Client: A tryptophan on one of the target's helices stands out at this site. The target is a DUF1871 family protein from Sphingomonas, and the binder is a nanobody.

Target sequence: MIPKLEAIKHLFLHEWDPIGVVEFPEAADEYDSYALRVFTALHSGATEQDIADYLTWLELDHMGLSVSSGRSEAIACKVIEIHASVPSA

Starting nanobody: QVQLQESGGGLVQPGGSLRLSCAASGRGFSTRIASWFRQAPGKEREFVATAFATGALTFYADSVQGRFTVSRDNAKNTVYLQMNSLKPEDTAVYYCAIASKRYTSGGYDYWGQGTQVTVSS

Predicted starting complex, target first:
Amino acid sequence: MIPKLEAIKHLFLHEWDPIGVVEFPEAADEYDSYALRVFTALHSGATEQDIADYLTWLELDHMGLSVSSGRSEAIACKVIEIHASVPSA
Amino acid sequence: QVQLQESGGGLVQPGGSLRLSCAASGRGFSTRIASWFRQAPGKEREFVATAFATGALTFYADSVQGRFTVSRDNAKNTVYLQMNSLKPEDTAVYYCAIASKRYTSGGYDYWGQGTQVTVSS
């Protein structure tokens, strides 16, 4: 268990959740691959803007959804806060 | 205002490797998403890979995951696509594209002319 990664997974499922799967236990891991990718990228120097753009890309181009830019930036801000305050190990 | 030129395409045997480059001229490359697309004869253009502005985040189509690596060098205004373990189904014209300045509106503002990749025995 990696606390920082688990915090990002929880954030994506409970606060981002663009498809609305949080109420379906069988889909609780729906965003885990995205969370892992973001976690890894933070250690390679990803910026808040990279993360916001990535989330918007996923919504628009991968999931085919409409988005507001404010949502992706809000979640990216929380990812940065998790990165700064939650231990990796 | 950004002009893109792909290079590095060619003929290669199955299992081979190629490295594509996309050189950008003009301003704004280093702050924008850069992507690779491809189009095979008779098919719709399809997404291949994306490098986000710093290059620390990337995304790949399932069909190329594990075989292709996208990267970028913002000092040289260049995005790369390393293609390994090439298969005949990778045969296509490969295009680089630069996303809109405000990505939240979607779409790609600039496209290259394409470089042909042919994978054949």

How do they meet?

Consultant: All structures and binding effects here come from a prediction model, with no laboratory measurement behind them. Numbering is sequential along each chain. That tryptophan, target Trp57, contacts the binder's Phe47, Thr50, Phe52 and Tyr103. Nearby, the binder's CDR2 loop hydrogen-bonds to target Asp50.

Client: What does Phe52→Ile do in CDR2?

Consultant: Predicted affinity decreases sharply. The phenylalanine lies against target Asp53, Tyr54 and Trp57, whereas the isoleucine variant cannot be placed reliably. A smaller, branched side chain probably cannot replace a flat ring against those aromatics.

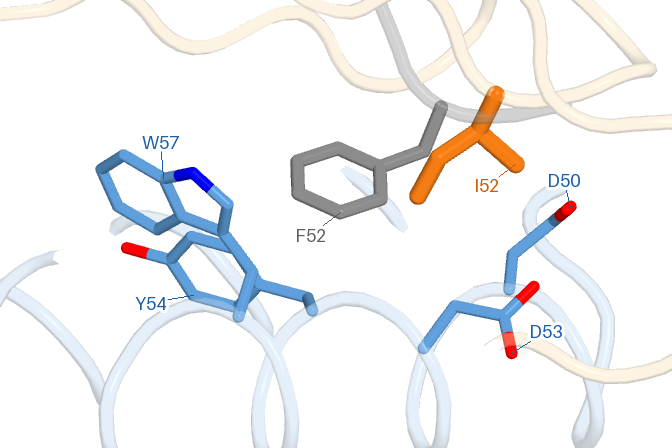
Phe52→Ile near target Asp53, Tyr54 and Trp57, with the old side chain gray, the new one orange and target residues blue. In every panel, a dashed line is a polar contact in that particular model; the discussion ignores those that don't recur across predictions.

Client: And Ala53→Asn/Leu57→Trp/Tyr108→Phe?

Consultant: It scores far below the starting design, with no dependable pose. Originally, binder Ala53 bonds through its backbone to target Asp50, and binder Leu57 nestles among target Arg37, Ala41, Asp50, Ile51 and Tyr54. Tryptophan may be too bulky there, though the substitutions cannot be separated.

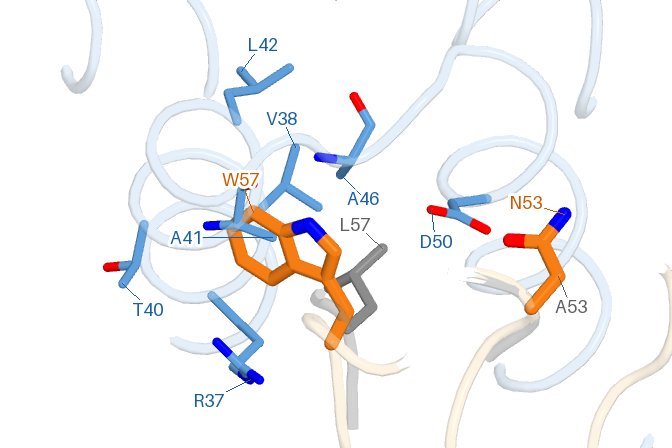
Leu57→Trp and Ala53→Asn laid onto the earlier pose, near target Arg37, Ala41 and Asp50.

Client: How about Thr54→Ile/Phe59→Tyr/Tyr108→Asp?

Consultant: By the model, this variant is much less likely to bind, and its position is unresolved. Isoleucine lacks the hydroxyl that binder Thr54 offers target Asp50, while tyrosine adds one to a ring resting on target Leu58 and His62. Either could hurt, as could a charge at binder 108, which grazes target Trp57.

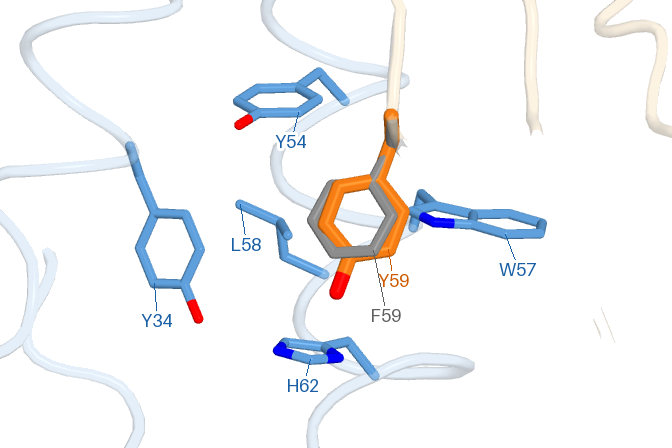
Phe59→Tyr laid onto the earlier pose, near target Trp57, Leu58 and His62.

Client: What of Leu57→Met/Thr104→Ser/Gly106→Thr?

Consultant: It comes out far behind in the prediction. No reliable pose emerges, but the original CDR3 residues 104 and 106 only brush target Leu60, so losing the well-packed binder leucine is the likelier cause.

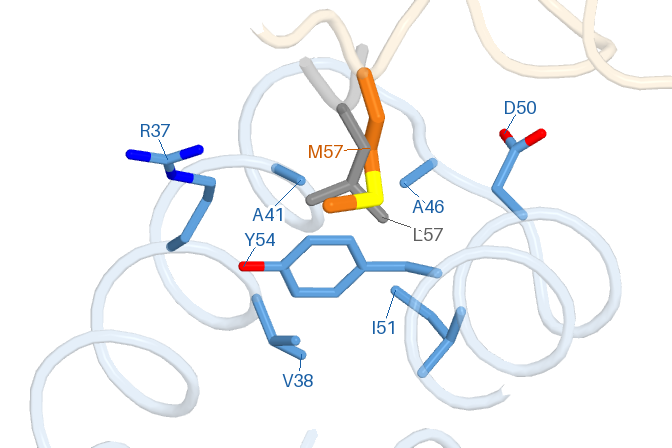
Leu57→Met near target Arg37, Ala41, Ile51 and Tyr54.

Client: Thr54→Ser alone?

Consultant: It scores about level with the starting design, which stays. Serine gives up threonine's packing on target Asp50 but preserves the backbone and side-chain hydrogen bonds, suggesting that the methyl group is dispensable.

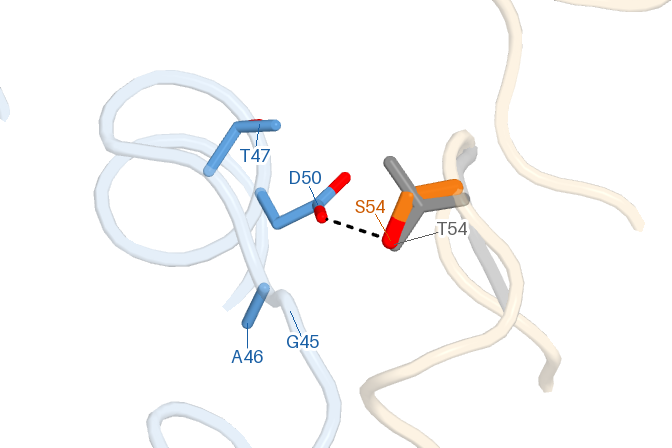
Thr54→Ser beside target Thr47 and Asp50.

Client: Then Phe52→Tyr/Leu57→Pro/Arg102→Gln?

Consultant: Predicted affinity decreases steeply, and the binder finds no settled placement. Binder Arg102 has no stable target contact to lose. The added hydroxyl at 52 may crowd the target's aromatics, and proline at 57 may distort CDR2.

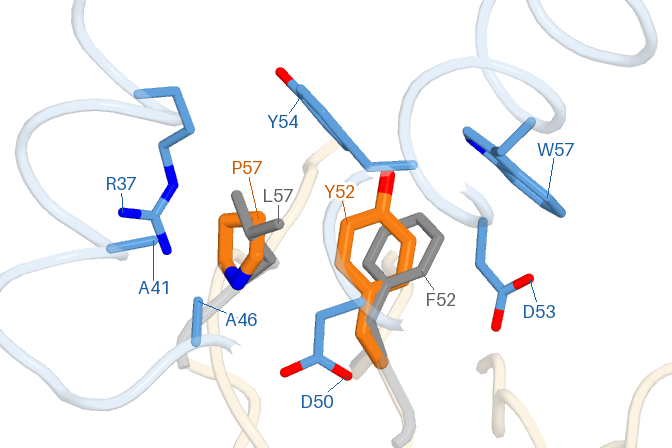
Phe52→Tyr and Leu57→Pro laid onto the earlier pose, near target Arg37, Tyr54 and Trp57.

Client: What happens with Leu57→Met/Thr58→Ala?

Consultant: This scores far below the start, again without a trustworthy pose. Binder Thr58 only skims target Arg37 and Tyr54. Both methionine variants fare badly, hinting that a flexible, unbranched chain fits worse than leucine, although neither isolates it.

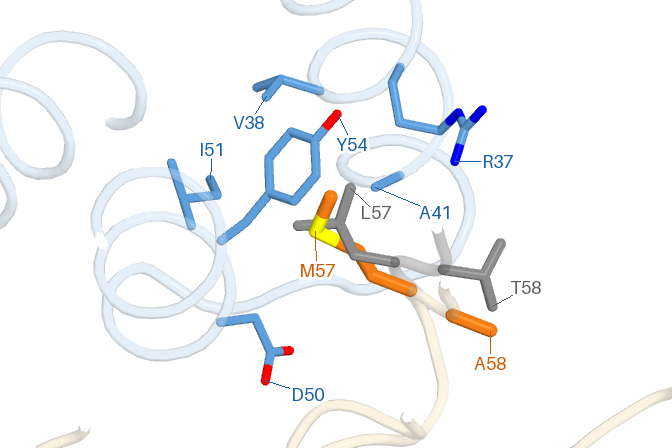
Leu57→Met and Thr58→Ala near target Arg37, Ala41 and Tyr54.

Client: And Tyr103→Phe in CDR3?

Consultant: Predicted affinity is essentially unchanged, so the starting design remains. Tyrosine packs against target Trp57 and hydrogen-bonds to Asp61; phenylalanine rests on target Thr56 instead. That hydrogen bond appears expendable.

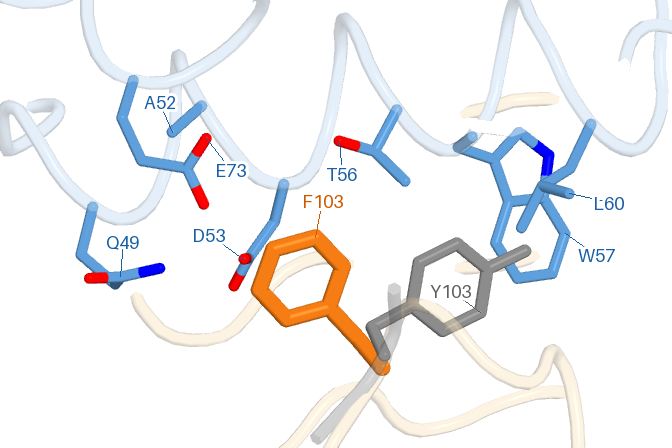
Tyr103→Phe near target Thr56, Trp57 and Leu60.

Client: How does Thr50→Ile/Ala56→Lys/Lys101→Arg fare?

Consultant: It comes out ahead in the prediction and becomes the best design so far. Binder Ile50 keeps threonine's contact with target Trp57 while offering a greasier surface. Lys56 covers target Ser44 and Ala46 as alanine does, and also reaches Gly45. Neither residue at binder 101 makes a steady contact. Better packing is plausible, but no single substitution can take the credit.

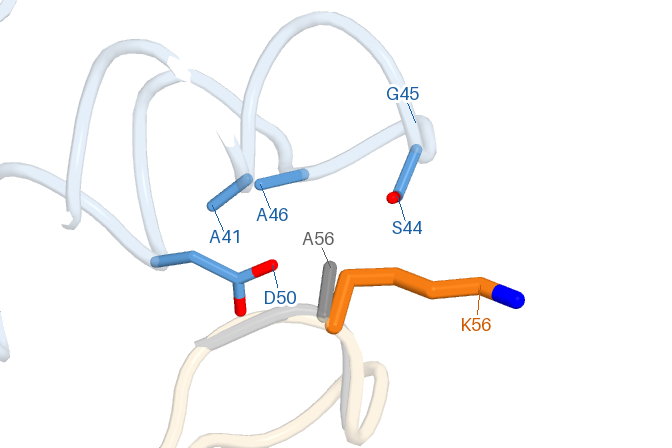
Ala56→Lys beside target Ser44, Gly45 and Ala46.

Client: What about Thr54→Ser on this background?

Consultant: Here predicted affinity increases, and serine is carried forward. As before, the hydrogen bonds to target Asp50 persist while the packing on it goes. The contacts do not explain why the same substitution now helps.

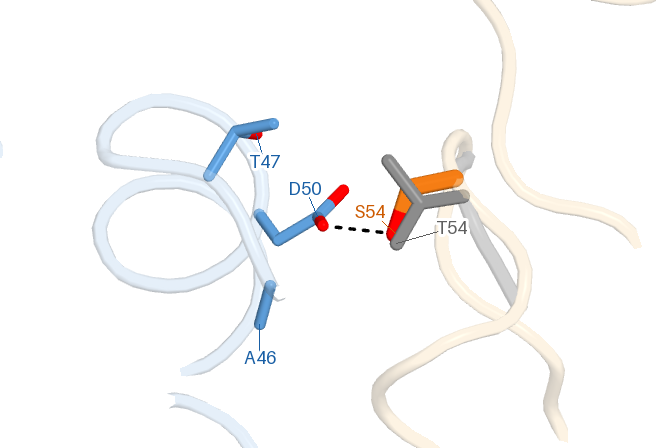
Thr54→Ser near target Ala46, Thr47 and Asp50.

Client: And Ile50→Thr/Phe52→Val/Phe59→Leu?

Consultant: The variant scores far below the best design so far. Binder Thr50 still touches target Trp57, but Val52 loses Asp53 and Trp57, and Leu59 trades target Tyr54 for Leu58. Despite some new contacts elsewhere, binder Phe47 leaves target Trp57 and binder Ala53 loses its backbone bond to Asp50. Removing both rings probably unseats the loop.

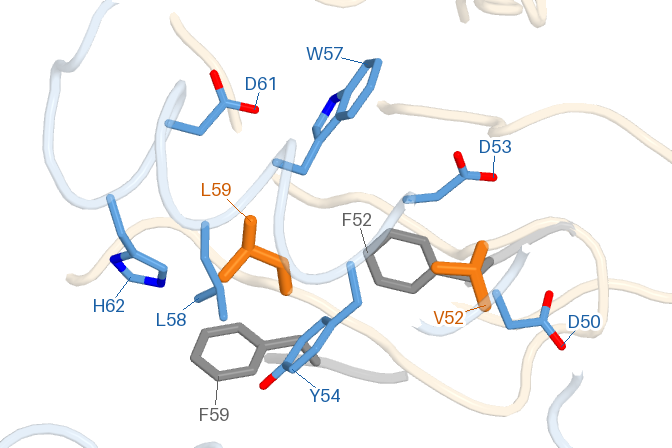
Phe52→Val and Phe59→Leu near target Tyr54, Trp57 and His62.

Client: Leu57→Val by itself?

Consultant: The model makes it much less likely to bind. Leucine reaches target Arg37, Ala41, Asp50 and Tyr54, while valine retains only Tyr54, and binder Phe52 also slips off Asp50. Valine seems too short to fill this hollow.

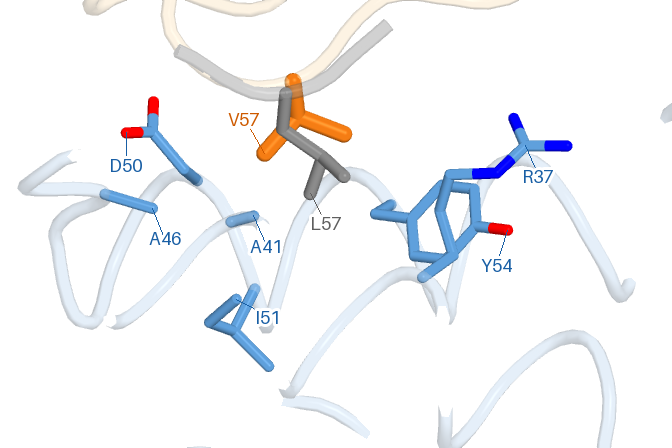
Leu57→Val near target Arg37, Ala41, Asp50 and Tyr54.

Client: What does Ile33→Val do in CDR1?

Consultant: The two designs score about the same, and isoleucine stays. Both side chains rest on target Asp53, so the extra carbon apparently adds little.

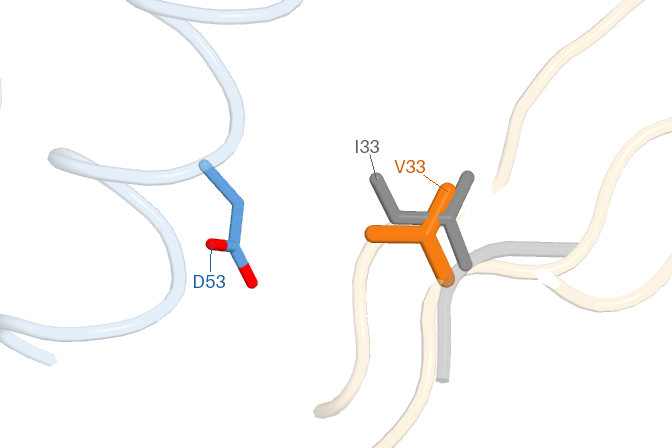
Ile33→Val beside target Asp53.

Client: And Thr31→Asp/Ser105→Gly?

Consultant: It scores above the best design so far and replaces it. Binder 31 has no lasting target contact either way, and binder 105 just brushes target Leu60 before and after. The contacts leave this gain unexplained.

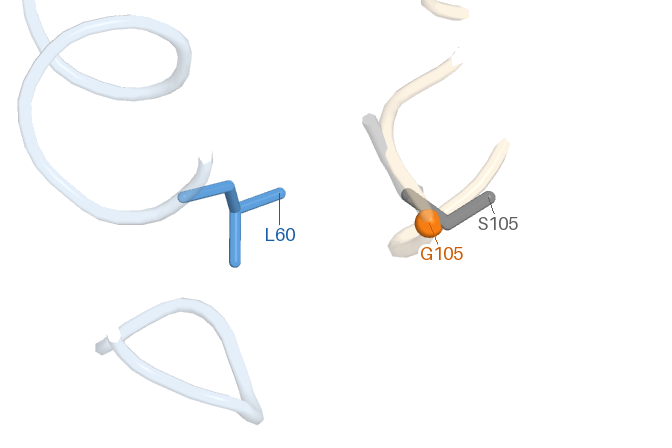
Ser105→Gly near target Leu60.

Client: What about Arg101→Val/Tyr108→Gly in CDR3?

Consultant: Predicted affinity decreases markedly. Valine packs against target Asp53, Thr56 and Trp57, where arginine merely grazes Asp53. However, glycine loses tyrosine's light touch on Trp57, and binder Phe59 parts from target Tyr34 and His62. A reshaped CDR3 may tilt the binder, so local gains can carry a cost elsewhere.

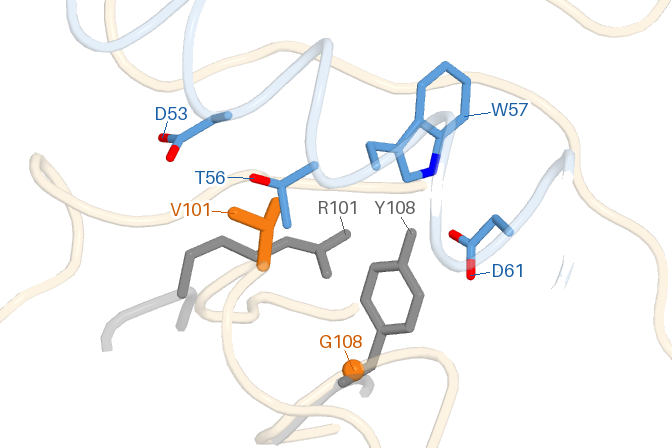
Arg101→Val and Tyr108→Gly near target Asp53, Thr56 and Trp57.

Client: And Ile33→Val/Ser54→Asp/Phe59→Ile?

Consultant: It falls far behind in the prediction, with no credible pose. Valine at binder 33 is neutral alone, which points to the others. Aspartate replaces a hydrogen-bonding serine with a like charge beside target Asp50, and isoleucine removes a ring spanning target Tyr34, Arg37, Tyr54, Trp57 and His62.

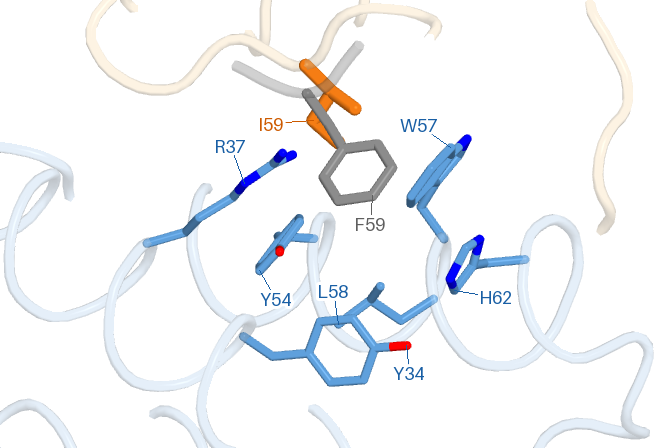
Phe59→Ile near target Tyr34, Tyr54, Trp57 and His62.

Client: Which design is best overall?

Consultant: The one carrying Thr31→Asp/Thr50→Ile/Thr54→Ser/Ala56→Lys/Lys101→Arg/Ser105→Gly. By the model it is far more likely to bind than the start, and its interface is confidently placed.

Final sequence: QVQLQESGGGLVQPGGSLRLSCAASGRGFSDRIASWFRQAPGKEREFVAIAFASGKLTFYADSVQGRFTVSRDNAKNTVYLQMNSLKPEDTAVYYCAIASRRYTGGGYDYWGQGTQVTVSS

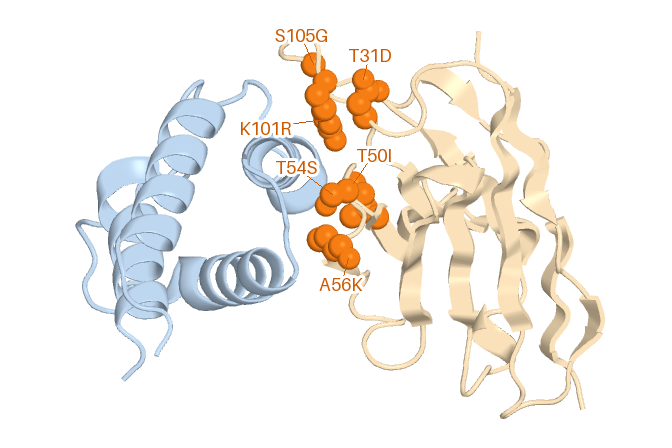
The whole final complex, with the target pale blue, the binder pale orange and side chains differing from the start as orange spheres.

Client: So what does this target want from a binder?

Consultant: The predictions favor an interface carried by CDR2. Target Tyr54 and Trp57 suit nonpolar partners: phenylalanine at binder 52 and, on less direct evidence, at 59, with Phe47 and Ile50 also against Trp57. The hollow by target Arg37 and Ala41 prefers leucine at binder 57, beside a backbone bond from binder Thr58 to Arg37. Target Asp50 takes hydrogen bonds from the backbone at binder 53 and 54 and from a small hydroxyl side chain at 54, preferably serine. Lysine at binder 56 fits along the target's Ser44 to Ala46 stretch.

The predictions argue against replacing the ring at binder 52 with a small aliphatic chain or shortening Leu57. More tentatively, since the evidence comes from combined substitutions, they disfavor other replacements at 57 or 59, an acidic or hydrophobic residue at 54, and stripping CDR3 of Arg101 and Tyr108 together.